User: The target is an archaeal methylated-DNA--protein-cysteine methyltransferase.

Target sequence: MASLRERLGSSMEVGIRAITTPLGRMIVAASEEGVCRLEWSGEPENESMVGRHHVKTAKEWVKAFFQKRKAPVPVLDIGSLTAFQRKVLGTLPEVAPFGEVISYGNLALAAGYENSSRAVGSVMAGNPWALLIPCHRVVRRDGALGNYSGCNGSETKAWLLKHEGRKLELDLRLAR

Starting nanobody, numbered sequentially along the chain: EVQLVESGGGLVQAGGSLRLSCVASGIDIRDNIMAWYRQPPGNERDWVATIDDDDTDYADSVKGRFTVSRDNAKNTLYLQMNSLEPEDTATYYCWDFDDDIWGQGTLVTVSS

The predicted pose of the binder on its target:
């Protein structure tokens, strides 16, 4: 019964591949529709060939991110997101491009919501696409970094911001 | 022609220290993102530490015990490993991320 349940629960609809990065292992999981997850994880690869062109695009994009280069953005599979999640996550790359930051409150406002900074924080914590949807660029209004789900939490967030050319003390105060 | 050569591995007692070196030839590593990875016997390669300019980051398992640094004059990356544990036994690799070049590795064995 356990093996039948495992076979029935197989991720035959997604291909999972590892990405070696300067900050450790990420995985990318992709369906035929697009990238479902890009996250810091020790999850093993699978043998599925599903979504291989999306995986390839994501790997090239991640390499480019660390090299401070532009690359084509992979298609994201957003089928599991609520309308609120889609609006917040979709707004973030537009209003906080590489090297810029935004507060939780200002992201909420940019996404069309008032008094929603805690809900935006929950969306950031559940972000399926680390780096691609740059939740590391969302900071508290007072300039404090806040939490981050990847690697070493706020230390990794600080590294990513410095990598992008932010001077944490000065530039973070301007994020208000 | 670009080479990364690790050295300084060996057998050490638990609680001991080692310093690993990674000497780069044919490239100036000053402006590159450099990392240490390790591969325990029979396991996948695990991230250990990264340095970009003065910005460093570490895996949780080594934080507080290991320090990554570099000497730009010697074109050399270092990993100072203190309070070594048997779980630190692995082949340690130097990685130049920007050039996508790995060293051949140096074996560290920590005995109990």
């Amino acid at each position: 019964m356990a093996s039948l349940r495992e076979r029935l629960g197989s991720s035959m609809e997604v291909g999972i591949r590892a990405i070696t990065t300067p900050l450790g292992r990420m995985i990318v999981a992709a369906s035929e529709e697009g990238v479902c997850r890009l996250e810091w994880s020790g999850e093993p690869e699978n043998e599925s060939m599903v979504g291989r062109h999306h995986v390839k695009t994501a790997k090239e994009w991640v390499k480019a991110f660390f090299q401070k280069r532009k690359a084509p953005v992979p298609v994201l599979d957003i089928g599991s997101l609520t309308a609120f999640q889609r609006k917040v996550l979709g707004t973030l790359p537009e209003v906080a491009p590489f090297g810029e930051v935004i507060s939780y409150g200002n992201l909420a406002l940019a996404a069309g919501y008032e008094n929603s900074s805690r809900a935006v924080g929950s969306v950031m914590a559940g972000n399926p696409w680390a780096l691609l949807i740059p939740c590391h660029r969302v900071v508290r209004r007072d300039g404090a970094l806040g939490n981050y789900s990847g690697c070493n939490g706020s230390e990794t967030k600080a590294w990513l911001l410095k990598h992008e050319g932010r001077k944490l003390e000065l530039d973070l105060r301007l994020a208000r | 022609e670009v080479q990364l050569v690790e050295s300084g591995g060996g057998l050490v007692q638990a609680g001991g220290s080692l310093r690993l070196s990674c000497v780069a030839s044919g490239i100036d590593i000053r402006d590159n993102i450099m990392a240490w990875y390790r591969q325990p016997p029979g396991n996948e390669r695990d991230w250990v530490a990264t340095i970009d300019d003065d910005d460093t980051d570490y895996a949780d398992s080594v934080k507080g015990r290991f320090t990554v640094s570099r000497d730009n004059a010697k074109n050399t990356l270092y990993l100072q490993m203190n309070s070594l544990e048997p779980e630190d036994t692995a082949t340690y690799y130097c990685w130049d991320f920007d050039d996508d070049i790995w060293g051949q590795g140096t074996l560290v064995t920590v005995s109990s």

Model: All structures and outcomes here come from a structure prediction model rather than measurement, so real binding may differ.

User: The first round is I33P, in the binder's CDR1. What happens?

Model: It ranks far worse than the starting design. I33 rests against P22, in a loop of the target, and with proline there the model cannot place the binder reliably. Proline offers a shorter hydrophobic side chain, restricts the backbone and lacks an amide hydrogen, so it may both weaken that contact and distort CDR1.

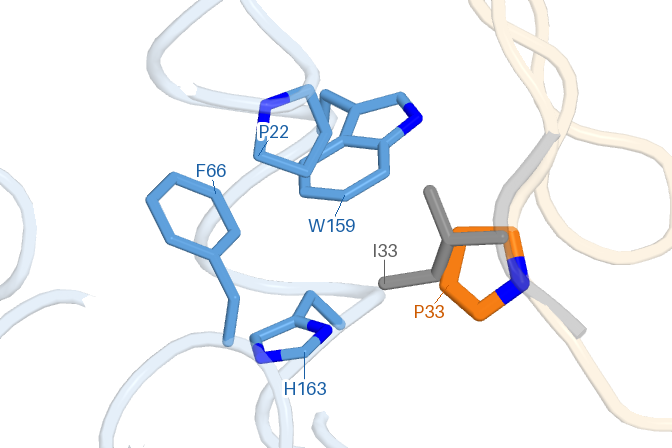
I33P laid onto the earlier design's pose, with the old side chain in gray, the new one in orange and target residues P22, F66, W159 and H163 in blue. Only one of the repeated predictions is pictured each time, with dashes for its possible hydrogen bonds; the text goes by what most predictions agree on, which may be fewer bonds.

User: What about T50W, in CDR2?

Model: This substitution is predicted to be very damaging. T50 touches the target's P22 and hydrogen bonds to its backbone, whereas the tryptophan variant has no dependable binding pose. A small polar side chain can sit right against a loop's backbone, and a large indole ring probably cannot fit in the same space.

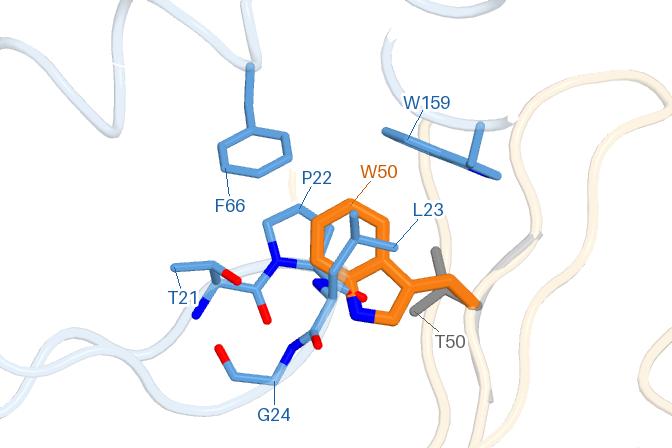
T50W laid onto the earlier design's pose, beside the target's T21, P22, L23, G24, F66 and W159.

User: How does F97L, in CDR3, fare?

Model: The variant is predicted to bind much worse. The F97 ring lies between the target's P22 and the helix residues K63, F66 and Q67. With leucine, the arrangement of the complex becomes uncertain. Leucine is still hydrophobic, but it is smaller and lacks a flat face, so it likely bridges the loop and helix less well.

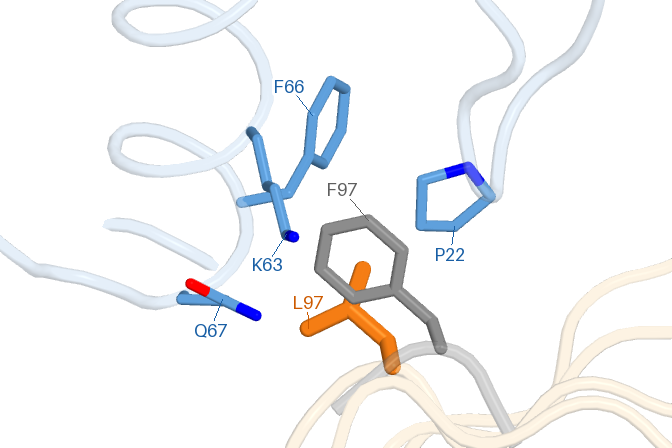
F97L with the target's P22, K63, F66 and Q67.

User: And A35G, in CDR1?

Model: It is expected to reduce affinity sharply. A35 only grazes the target's P22, yet the glycine variant cannot be positioned with confidence. So slight a contact hardly explains the result. Removing the methyl group might leave a cavity or loosen the binder's backbone, but that is conjecture.

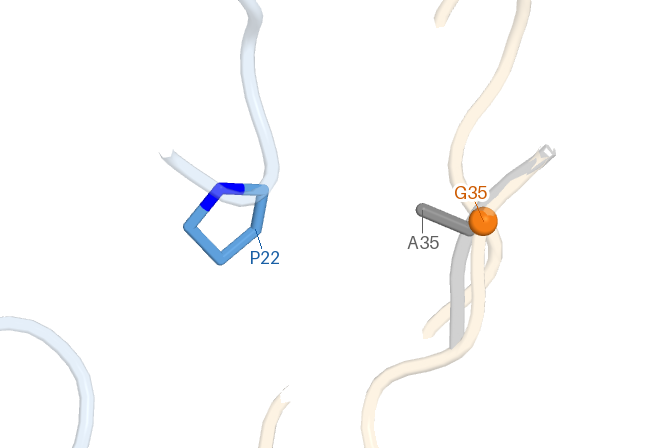
A35G with the target's P22.

User: What does F97M do?

Model: The prediction is that it is very harmful. In place of the ring's contacts with the target's P22, K63, F66 and Q67, there is no trustworthy interface to inspect. Methionine has comparable reach but is slender and flexible, which suggests that this site needs shape as well as hydrophobicity.

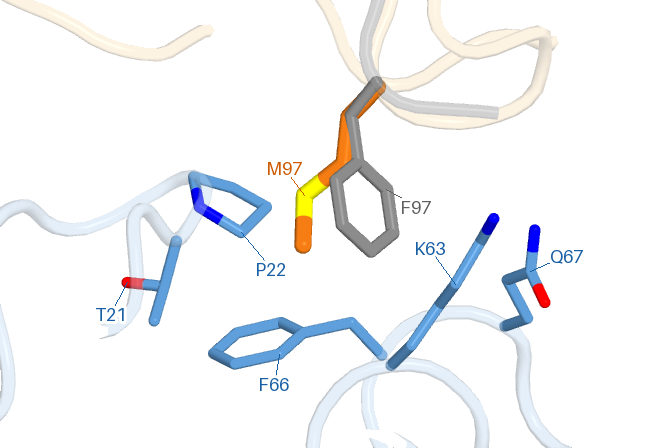
F97M laid onto the earlier design's pose, beside the target's T21, P22, K63, F66 and Q67.

User: What is the outcome for T50R?

Model: It ranks far below the starting design, which is still the running best. The threonine's close approach and hydrogen bond to the target's P22 give way to an unresolved pose. Arginine can donate hydrogen bonds, but it is long and charged. Taken with tryptophan, it points to limited room at this position.

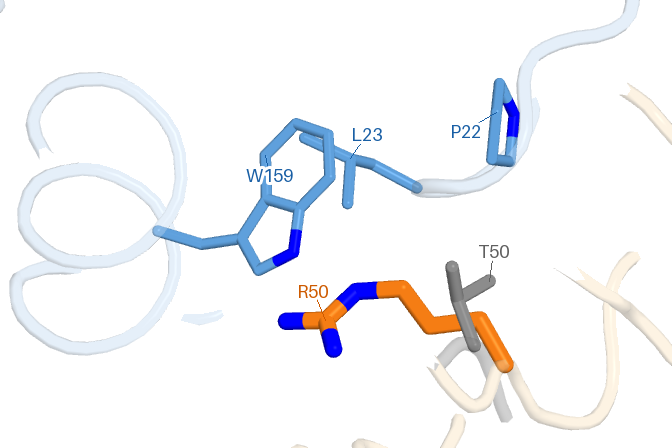
T50R with the target's P22, L23 and W159.

User: How about F97N?

Model: A large loss of affinity is expected. The model again finds no convincing placement. Asparagine is small and polar, so it is presumably a poor replacement for a ring that covers the target's P22 and F66 and reaches K63 and Q67.

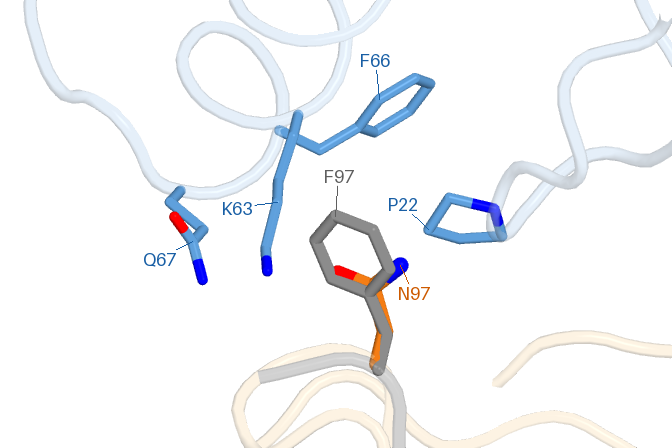
F97N laid onto the earlier design's pose, beside the target's P22, K63, F66 and Q67.

User: What comes of D57L, in CDR2?

Model: This variant is predicted to bind much better, and it becomes the running best. D57 touches the target's L23 and hydrogen bonds to N152 and T156, but it also holds a negative charge close to the target's E155. Leucine gives up those hydrogen bonds and lies against E155 instead. Elsewhere, the binder's W47 loses its packing against P22.

The likely explanation is that removing the repulsion, along with the cost of shielding a carboxylate from water, outweighs the lost bonds. A hydrogen-bonded residue can still be a liability if its charge is badly placed.

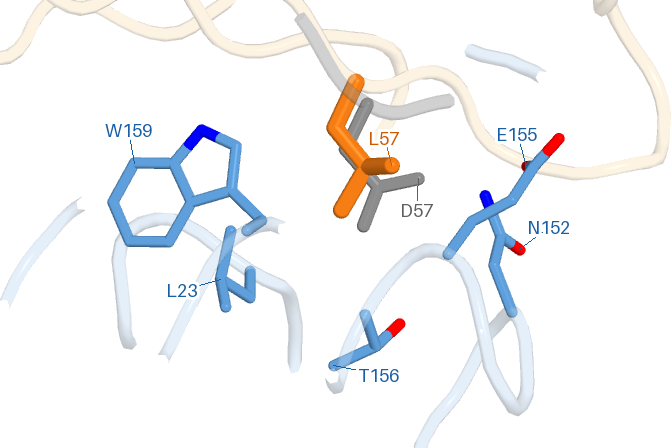
D57L with the target's L23, N152, E155, T156 and W159.

User: With D57L in place, what does F97L do?

Model: It ranks far worse than the running best. As before, exchanging the ring that spans the target's P22, K63, F66 and Q67 for leucine leaves the pose in doubt. The improvement in CDR2 apparently does not compensate for that.

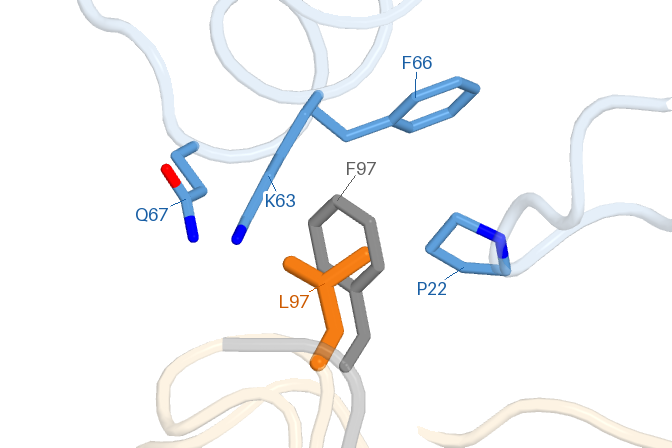
F97L in the D57L design, with the target's P22, K63, F66 and Q67.

User: And F97W on that same design?

Model: Tryptophan is predicted to be highly damaging. It keeps contact with the target's P22, F66 and Q67 but no longer reaches its K63. The binder's W95 also loses contact with P22, while T50 gains one with L23. The larger ring may disturb how CDR3 sits around the proline, so being aromatic does not seem to be enough.

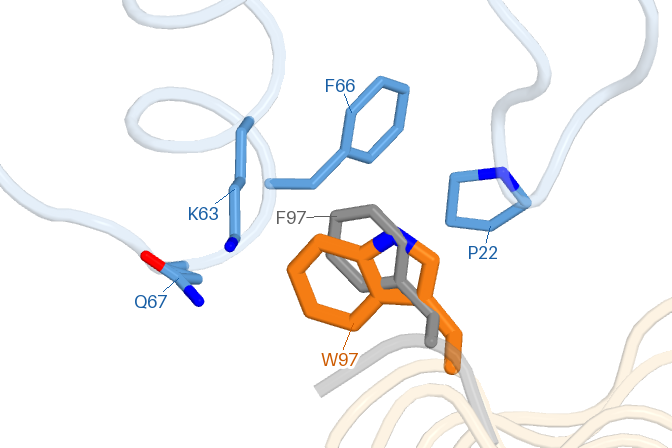
F97W with the target's P22, K63, F66 and Q67.

User: How does D52E, in CDR2, turn out?

Model: It is expected to enhance affinity, and the running best now carries D57L/D52E. D52 simply leans on the target's W159. E52 keeps that contact, forms a salt bridge with the target's K68, and both touches and hydrogen bonds to H163. The extra methylene plausibly carries the same charge out to partners that aspartate cannot reach.

There are shifts nearby too. The binder's I33 picks up the target's F66 and T50 picks up L23, while W47 loses touch with C151.

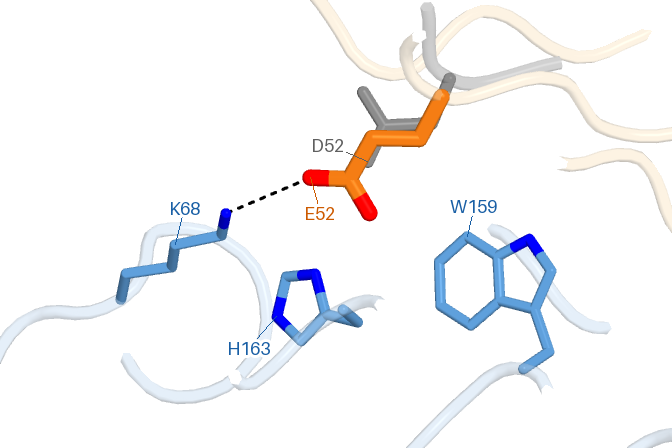
D52E with the target's K68, W159 and H163.

User: What does F97L do on top of D57L/D52E?

Model: The variant is predicted to bind far worse. This time it has a pose to examine, in which leucine touches the target's P22 and F66 but loses K63 and Q67. Elsewhere, the binder's W47 regains P22, D98 makes a backbone hydrogen bond to Q67, and D100 forms a salt bridge with the target's K63. These additions do not rescue it, which supports the idea that the ring's fit along the helix is hard to replace.

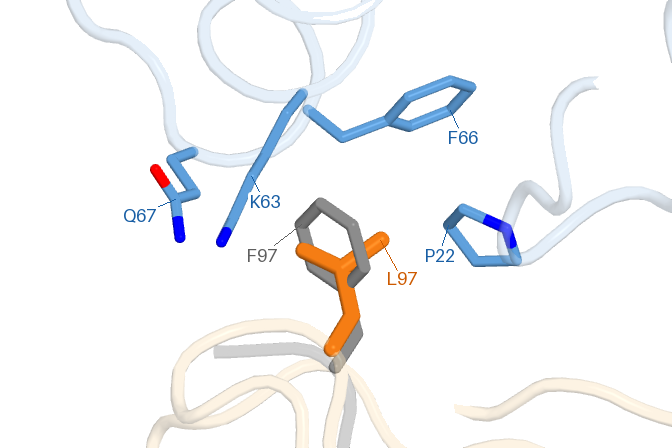
F97L in the D57L/D52E design, with the target's P22, K63, F66 and Q67.

User: What about I33Y?

Model: It ranks worse than the running best. I33 here touches the target's P22 and F66. Tyrosine keeps both and adds packing and a hydrogen bond with W159. The binder's T50 and D55 also come to touch W159, and D100 pairs with the target's K63.

However, E52 loses its packing against the target's H163, and L57 draws away from L23 and T156, both of which it touches in the running best. The bulkier ring may gain its own contacts by displacing CDR2 from better ones.

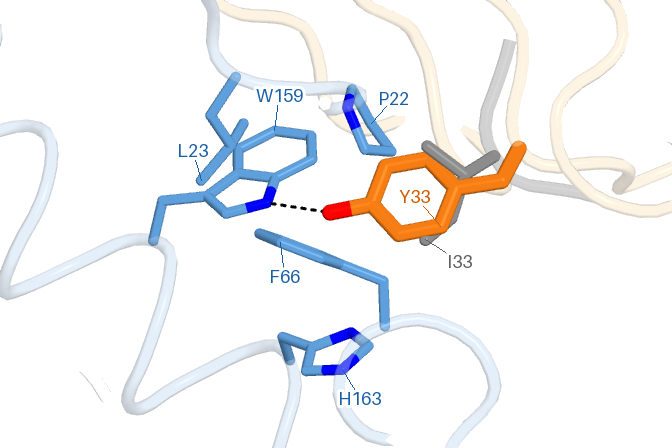
I33Y with the target's P22, L23, F66, W159 and H163.

User: What happens with Y58H, in CDR2?

Model: It is predicted to be tolerated, ranking about level with the running best, and it is not carried forward. Y58 hydrogen bonds to the target's N152 through its backbone, and histidine does the same. The neighbouring L57 loses contact with the target's L23, at little apparent cost.

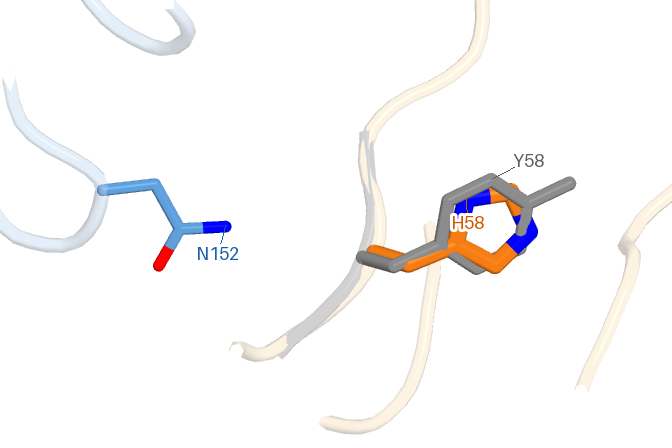
Y58H with the target's N152.

User: And Y58F?

Model: The model finds it harmless, with no clear gain, so tyrosine stays. The backbone hydrogen bond to the target's N152 persists, and the binder's K63 adds packing against the target's E155. A bond made by the main chain probably explains why either replacement ring will do.

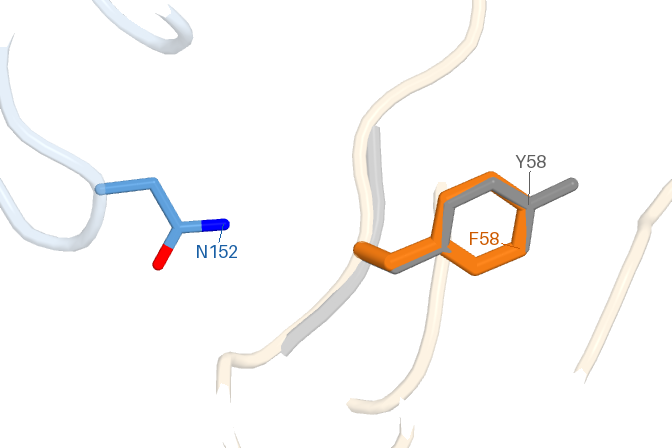
Y58F with the target's N152.

User: Which design is best overall?

Model: The D57L/D52E design, which ranks far better than the start and has a confidently predicted interface.

Final sequence: EVQLVESGGGLVQAGGSLRLSCVASGIDIRDNIMAWYRQPPGNERDWVATIEDDDTLYADSVKGRFTVSRDNAKNTLYLQMNSLEPEDTATYYCWDFDDDIWGQGTLVTVSS

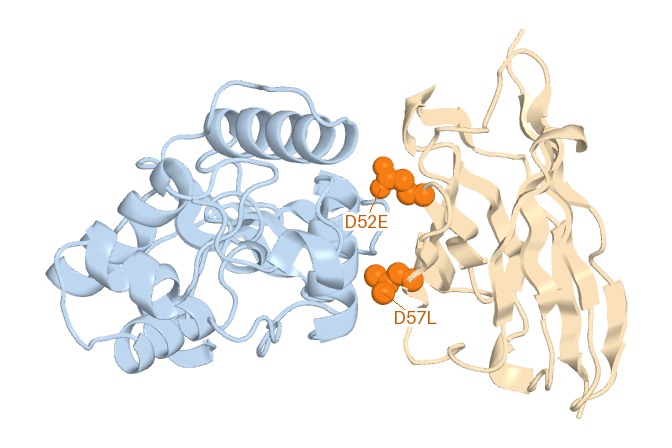
The whole final complex, with the target in pale blue, the binder in pale orange and the substituted side chains L57 and E52 as orange spheres.

User: What does this target want from a binder?

Model: The predictions favor a close fit around the target's P22 loop. The binder's I33, T50, W95 and F97 surround the proline, while Y37, W47 and T50 hydrogen bond to the loop's backbone. W102 covers the target's T20, and E44 pairs with its R25. Of these binder positions, only 33, 50 and 97 are tested by substitution.

Position 97 favors phenylalanine over the smaller, more flexible, polar and larger alternatives tried. Position 50 favors small, hydrogen-bonding threonine over long or bulky side chains. Isoleucine is preferred to proline or tyrosine at 33, and alanine to glycine at 35.

Along the target's helix from E155 to H163, the predictions favor leucine at binder position 57, where it finally lies against L23, E155, T156 and W159, and disfavor aspartate so near E155. Position 52 favors an acid long enough to reach the target's K68 and H163. The binder's D55 and K63 also form salt bridges, with the target's K162 and E155 respectively. Position 58 appears to contribute through its backbone and accepts each ring tried. Overall, the predictions favor preserving the fit around P22 and matching charge and reach along the neighbouring helix.